# Shaping a nanobody against a Bosea DUF3297 protein

The target, a DUF3297 family protein from Bosea: MTETLPDRLSSNPNSPFYNEELLAKDIGVRFKGAEKTNVEEYCVSEGWVRLTAGNAKDRHGNPMTIKLKGTVEPYFRKAD

The starting nanobody (VHH): QVQLVESGGGLVQAGGSLRLSCAASGIPSSYYLLAWYRQDPGKQRALVARISPRGRTYYDDSVKGRFTISRDNAKNTVHLQMNSLKPEDTAVYYCNAARLLGRLSYWGQGTQVTVSS

Predicted structure:
Amino acid sequence: MTETLPDRLSSNPNSPFYNEELLAKDIGVRFKGAEKTNVEEYCVSEGWVRLTAGNAKDRHGNPMTIKLKGTVEPYFRKAD
Amino acid sequence: QVQLVESGGGLVQAGGSLRLSCAASGIPSSYYLLAWYRQDPGKQRALVARISPRGRTYYDDSVKGRFTISRDNAKNTVHLQMNSLKPEDTAVYYCNAARLLGRLSYWGQGTQVTVSS
Repeated sequence: MTETLPDRLSSNPNSPFYNEELLAKDIGVRFKGAEKTNVEEYCVSEGWVRLTAGNAKDRHGNPMTIKLKGTVEPYFRKAD
Repeated sequence: QVQLVESGGGLVQAGGSLRLSCAASGIPSSYYLLAWYRQDPGKQRALVARISPRGRTYYDDSVKGRFTISRDNAKNTVHLQMNSLKPEDTAVYYCNAARLLGRLSYWGQGTQVTVSS
């Protein structure tokens, strides 16, 4: 209630949109009305999520990701 | 496919030390909060310590100054150094990985820590 989620947030620690204080607060993401569990980054205004592709990694050891366009709704998980 | 495996538990005398380790496979741990929880019989699991991908830590007040959590993102491991152990630290300790974005969490099977007086 006292805090709002930003338009864009990344869990990639190398991203300028990384915010460790917010990320520690148990954030969920709905995409096209469905809960997504493997989100790396979202942007509400541009309408996309970036998802990790299982445990696949690129040649530099970074997790592989895919970007999907659609309606994004991030939220704080509330206590019951 | 996803697997968290704890090790390092056991029996130790009061005042002693143990180092718990958890190896995570099947997840890119850099996208997860890693944590240790404990469970007493008949109770819910309680957070003991948590560490973010960049190393920010949290400790329950009962363990501050005695326990140290650390992680190695390249090896997908998390550790709990437990010093100055007390009989009340006796519990099953669980490794936990919680997704930073999205509601996804994984648990290990637990490792017993027993502290004798």

The target site had a hydrophobic patch, including Leu9, Leu23, Ile27, Val39 and Tyr42, which met the binder's third binding loop, CDR3. CDR1 lay against target Glu40 and Pro63, and CDR2 against target Pro13, Tyr18 and Glu20. Numbering is sequential along each chain and follows no antibody scheme.

All structures and binding outcomes were computed, not measured. Each mutant was built on the running best, initially the starting nanobody, and combined several edits, so explanations are inferences.

## CDR3 and its flanking loops

The first mutant had serine in place of Arg99, glutamate in place of Ser30 and isoleucine in place of Leu33. Arg99 had hydrogen-bonded to target Thr52 and the Asn38 and Val39 backbone; the others had only grazed the target. For this mutant, we expected weaker binding than the running best's. No reliable pose emerged, perhaps because serine was too short to replace arginine's bonds.

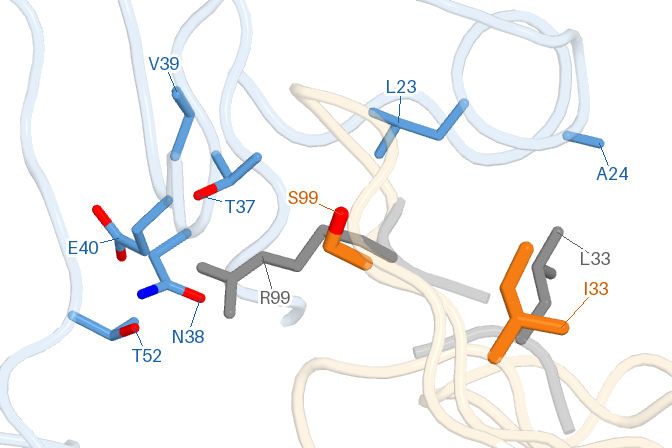
Serine in place of Arg99 and isoleucine in place of Leu33, with target Leu23, Asn38 and Thr52 (old side chains gray, new orange, target blue). These views use one predicted model apiece and draw its polar contacts as dashes; some don't hold up in repeat predictions, and the text doesn't count them.

Next came isoleucine in place of Pro28, histidine in place of Arg54 and serine in place of Arg103. On the target, Pro28 had touched Pro63, Arg54 had touched Pro13 and Tyr18, and Arg103 had touched Tyr75 and Arg77. The result was predicted to grip about as firmly as the running best, and was not kept. His54 hydrogen-bonded to target Tyr18 instead of Pro13, and Ser103 made a backbone bond with target Lys36. Relief of repulsion from target Arg77 may have offset small losses elsewhere.

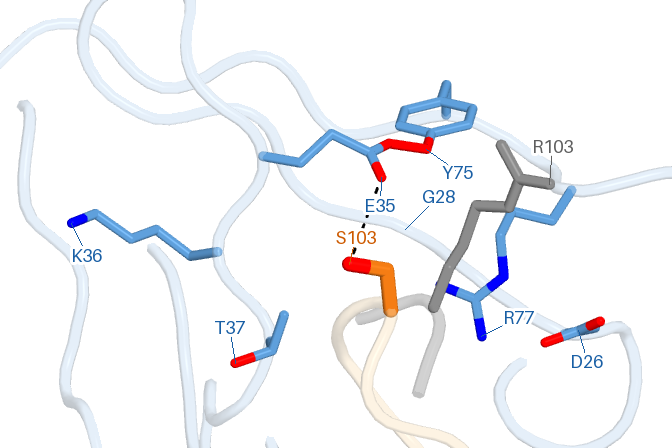
Serine in place of Arg103, with target Lys36, Tyr75 and Arg77.

Another mutant carried glutamine in place of Tyr31, serine in place of Arg56 and glutamate in place of Leu100. Tyr31 had bonded to target Glu40, Arg56 had rested on target Glu20, and Leu100 on target Ser11 and Leu23. This binder underperformed the running best in prediction and could not be placed confidently. A charge beside the hydrophobic patch was one plausible cost.

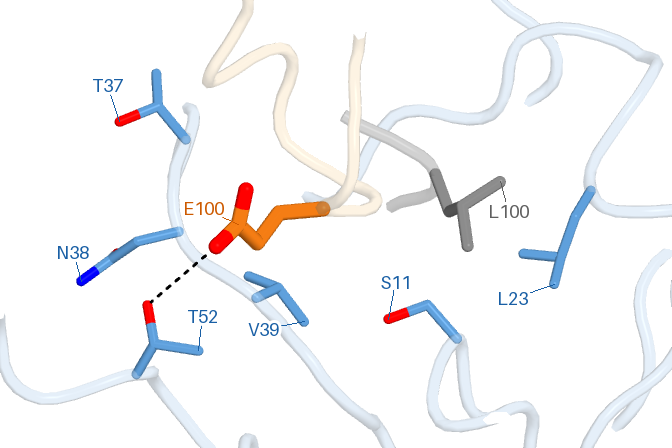
Glutamate in place of Leu100, with target Ser11 and Leu23.

Leucine in place of Arg54 was then combined with aspartate in place of Gly102 and isoleucine in place of Arg103. The arginines had met target Pro13 and Arg77, respectively, and Gly102 had paired backbones with target Ile27. Predicted binding went down. The pose was uncertain, but a side chain at 102 may have disturbed that pairing.

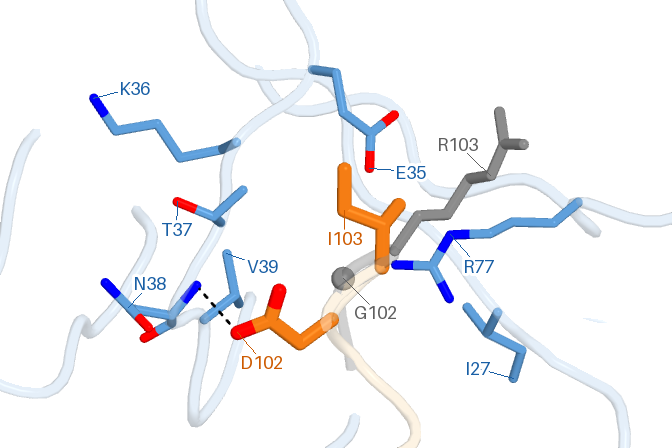
Isoleucine in place of Arg103 and aspartate in place of Gly102, with target Ile27 and Arg77.

Then came threonine in place of Pro28, phenylalanine in place of Arg99 and isoleucine in place of Leu101. Pro28 had leaned on target Pro63, Arg99 had bonded around target Asn38, and Leu101 had covered the hydrophobic patch. We expected stronger binding from this mutant, which became the running best. Phe99 lay against target Asn38, Ile101 gained a backbone hydrogen bond with target Val39, and binder Pro53 settled onto target Pro13 and Tyr18. Together these apparently outweighed the hydrogen bonds lost from Arg99 and binder Tyr31.

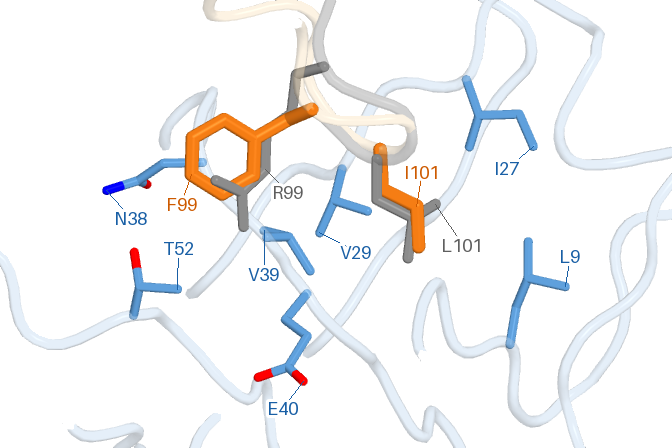
Isoleucine in place of Leu101 and phenylalanine in place of Arg99, with target Leu9, Asn38 and Val39.

## Around target Glu20, Glu40 and Arg77

The next mutant had tyrosine in place of Ser52, glycine in place of Pro53 and lysine in place of Arg103. Ser52 had hydrogen-bonded to target Glu20, Pro53 had met target Pro13 and Tyr18, and Arg103 target Asp26 and Arg77. These edits yielded a far looser modelled grip, with no dependable pose. Tyrosine may have crowded CDR2 while glycine removed proline's packing and rigidity.

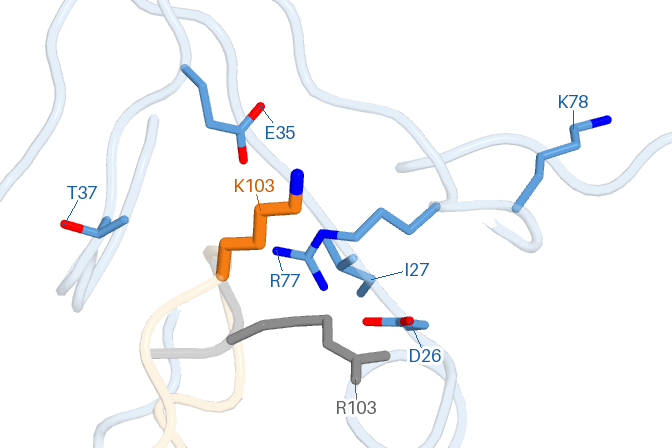
Lysine in place of Arg103, with target Asp26 and Arg77.

Leucine in place of Tyr31 came with glycine in place of Ser52 and leucine in place of Gly102. Tyr31 had touched target Asn12, Pro13 and Glu40; the others had bonded to target Glu20 and Ile27, respectively. This binder fell far short of the running best in prediction. Its placement was unresolved, though losing serine's hydroxyl or crowding CDR3 could have contributed.

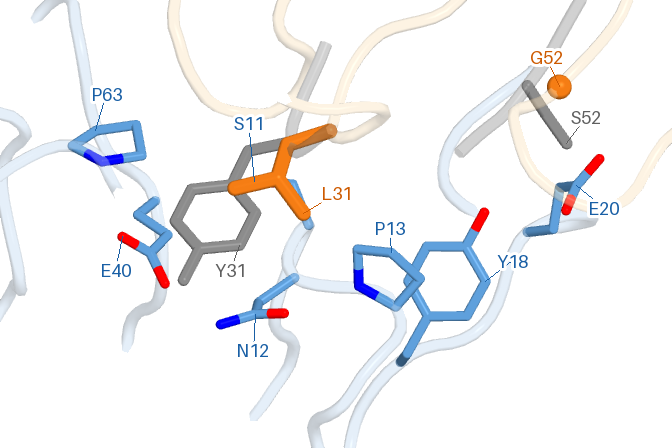
Leucine in place of Tyr31 and glycine in place of Ser52, with target Pro13, Glu20 and Glu40.

Threonine in place of Tyr31 followed, with leucine in place of Tyr32 and histidine in place of Arg103. Tyr31 had rested on target Asn12, Pro13 and Glu40, Tyr32 had brushed target Thr52, and Arg103 had faced target Arg77. Predicted binding went up sharply, and all three edits were kept. Thr31 made a backbone hydrogen bond to target Ser11, His103 bonded to target Arg77 and the Thr37 backbone, and Leu32 made no lasting contact. Binder Thr28 gained bonds to the backbone of target Gly54 and Asn55. A better-seated CDR1 and less charge repulsion were both plausible reasons.

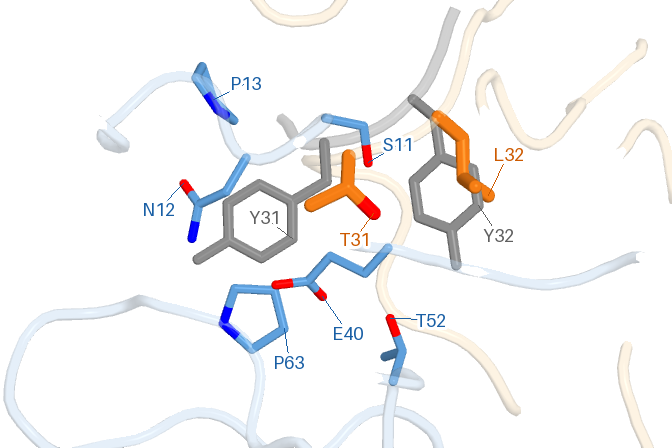
Threonine in place of Tyr31 and leucine in place of Tyr32, with target Ser11, Glu40 and Thr52.

## CDR1 and the CDR3 backbone

Histidine in place of Thr31 was tried with glycine in place of Leu104 and glutamine in place of Ser105. Thr31 had touched target Ser11, Asn12 and Glu40, Leu104 had lain on target Thr37, and Ser105 had lacked a steady partner. We expected binding on par with the running best's, which stayed unchanged. His31 bonded to target Glu40 and reached Pro13, Asn62 and Pro63. Gly104 kept a backbone bond to target Thr37 but lost the packing, possibly cancelling a gain.

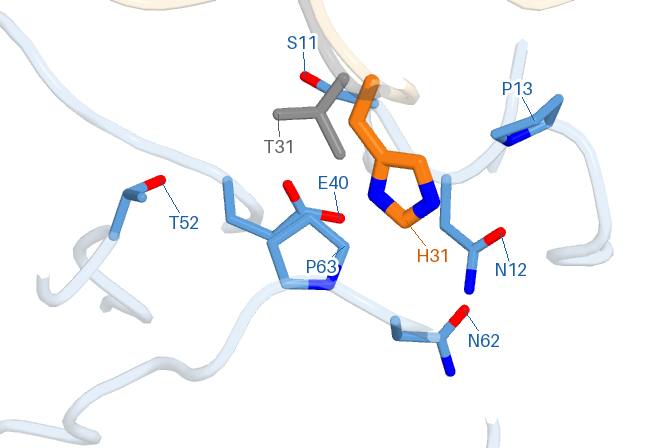
Histidine in place of Thr31, with target Glu40, Asn62 and Pro63.

Another mutant had isoleucine in place of Leu100, valine in place of Ile101 and phenylalanine in place of Leu104. Leu100 had touched target Ser11 and Leu23, Ile101 the hydrophobic patch, and Leu104 target Thr37. The resulting binder was predicted to hold far less firmly and had no trustworthy pose. All three positions remained hydrophobic, suggesting that shape mattered too.

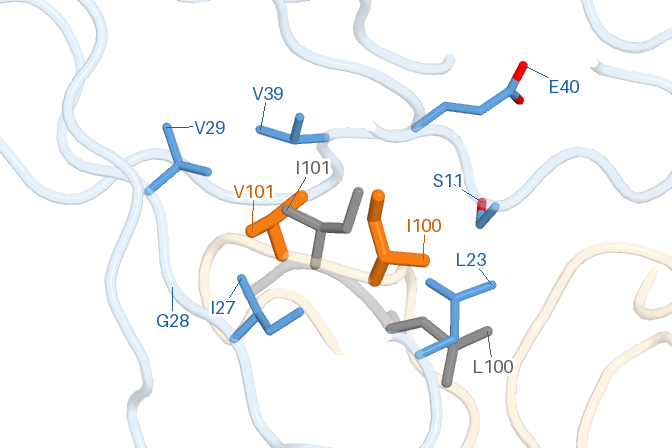
Valine in place of Ile101 and isoleucine in place of Leu100, with target Leu23, Ile27 and Val39.

Histidine in place of Thr31 returned, now with glycine in place of His103. Thr31 had bonded to target Ser11, and His103 to target Thr37 and Arg77. This binder was predicted to outbind the running best and replaced it. His31 again packed broadly, now hydrogen-bonding to both Glu40 and Asn62 of the target, while Gly103 made only glancing contact. Histidine's polar ring seemed to suit this polar surface, though glycine may also have eased CDR3's fit.

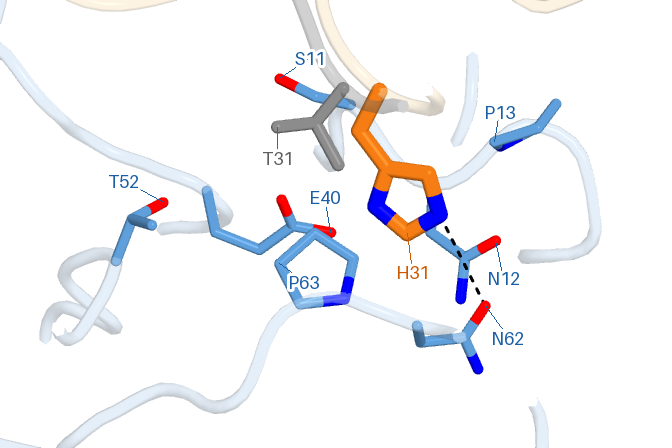
Histidine in place of Thr31, with target Asn12, Glu40 and Asn62.

Next were tyrosine in place of His31, which had bonded to target Glu40 and Asn62, and glycine in place of Phe99, which had covered target Asn38 and Thr52. Computed binding dropped steeply. Tyr31 bonded to target Asn12 instead, Gly99 paired backbones with target Leu23, and binder Ser52 lost its bond to target Glu20. The loops appeared to have shifted without making up for the missing ring and bonds.

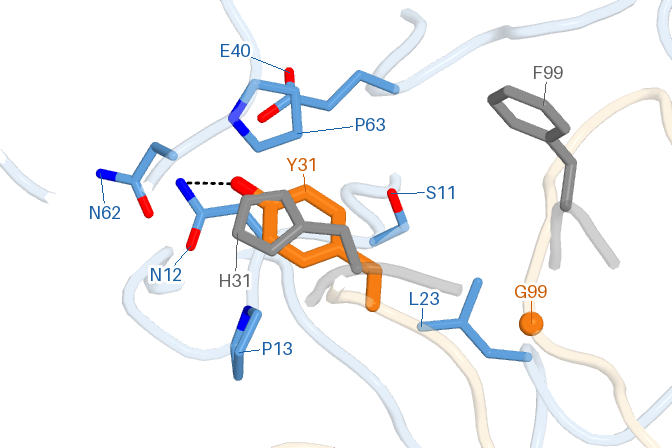
Tyrosine in place of His31 and glycine in place of Phe99, with target Asn12, Leu23 and Glu40.

## The CDR2 edge and the hydrophobic patch

Threonine in place of Gly26 came with tyrosine in place of both Ile27 and Arg54 of the binder. The first two had skimmed target Asn55; Arg54 had lain on target Tyr18 and bonded to the Pro13 backbone. We expected much weaker binding than the running best's. No convincing pose was found, leaving added bulk and the loss of arginine's bond as tentative explanations.

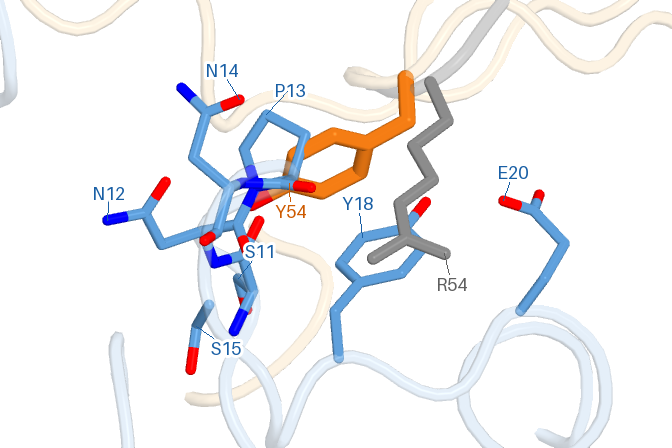
Tyrosine in place of Arg54, laid onto the earlier design's pose, with target Pro13 and Tyr18.

Lysine in place of Arg56 was joined by isoleucine in place of Leu100 and arginine in place of Gly103. Arg56 had formed a salt bridge with target Glu21, Leu100 had touched target Leu23, and Gly103 had hardly met the target. These edits yielded a much weaker predicted grip. Lys56 lacked the bridge, and binder Ile101 lost contact with target Leu23. A new salt bridge from Arg103 to target Asp26 apparently did not compensate.

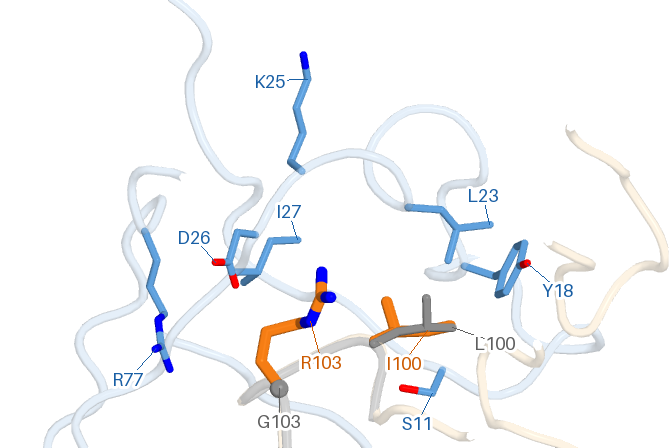
Arginine in place of Gly103 and isoleucine in place of Leu100, with target Leu23, Asp26 and Arg77.

A further mutant had tyrosine in place of His31, serine in place of Phe99 and leucine in place of Ile101. On the target, His31 had bonded to Glu40 and Asn62, Phe99 had covered Asn38 and Thr52, and Ile101 had paired backbones with Val39. In the model, this binder greatly underperformed the running best. Tyr31 bonded to target Asn12 instead, Ser99 found no stable partner, and Leu101 occupied the patch without the backbone bond. Any of these losses could have mattered.

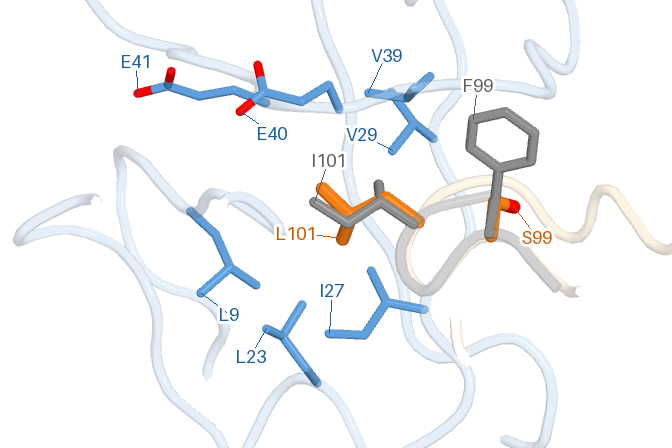
Leucine in place of Ile101 and serine in place of Phe99, with target Leu9, Leu23 and Val39.

Alanine in place of Ser52 was combined with arginine in place of both Phe99 and Gly103. Ser52 had bonded to target Glu20, Phe99 had met target Asn38 and Thr52, and Gly103 had grazed the surface. Predicted binding fell a long way. Arg99 formed a salt bridge with target Glu40, but Ala52 lacked serine's bond, Arg103 scarcely made contact, and binder Ile101 lost its bond to target Val39. Again, a new salt bridge seemed insufficient to repay losses elsewhere.

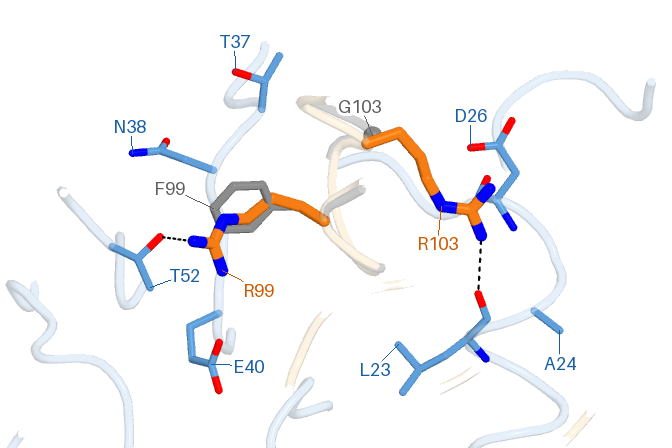
Arginine in place of Phe99 and Gly103, with target Thr37, Glu40 and Thr52.

## The whole interface

The best design overall had this sequence: QVQLVESGGGLVQAGGSLRLSCAASGITSSHLLLAWYRQDPGKQRALVARISPRGRTYYDDSVKGRFTISRDNAKNTVHLQMNSLKPEDTAVYYCNAAFLIGGLSYWGQGTQVTVSS

It differed from the start by Thr28, His31, Leu32, Phe99, Ile101 and Gly103. Its interface was modelled confidently, and its predicted binding was far better than the starting nanobody's.

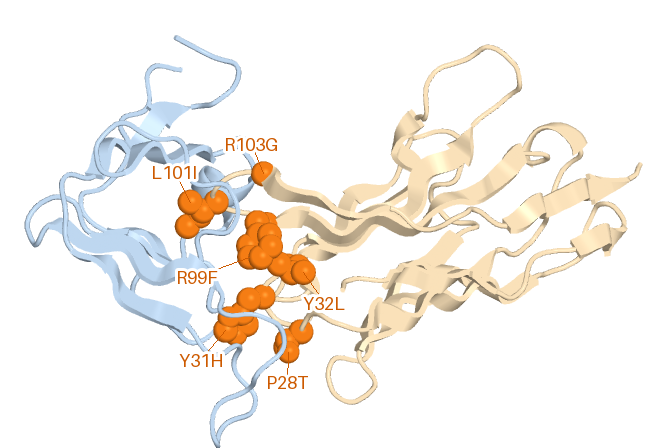
The final complex, with the target pale blue, the binder pale orange and side chains that differ from the start as orange spheres.

In CDR3, the predictions favored well-fitted hydrophobic side chains: Phe99 against target Asn38 and Thr52, Leu100 against target Leu23, Ile101 in the hydrophobic patch and Leu104 on target Thr37. Backbone bonds tied binder Ile101, Gly102 and Leu104 to target Val39, Ile27 and Thr37, respectively. At binder position 103, near target Arg77, glycine or histidine accompanied the gains.

Around that core, they favored polar partners: His31 for target Glu40 and Asn62, Thr28 for the target's Asn55 backbone, Ser52 for target Glu20, Arg54 for the target's Pro13 backbone and Arg56 for target Glu21, with Pro53 against target Tyr18.

They disfavored mutants that shrank position 99, restored arginine at 99 or 103, returned tyrosine to 31, or replaced Ser52, Leu100 or Gly102. Because edits always came in groups, these preferences were clearer for combinations than for any single residue.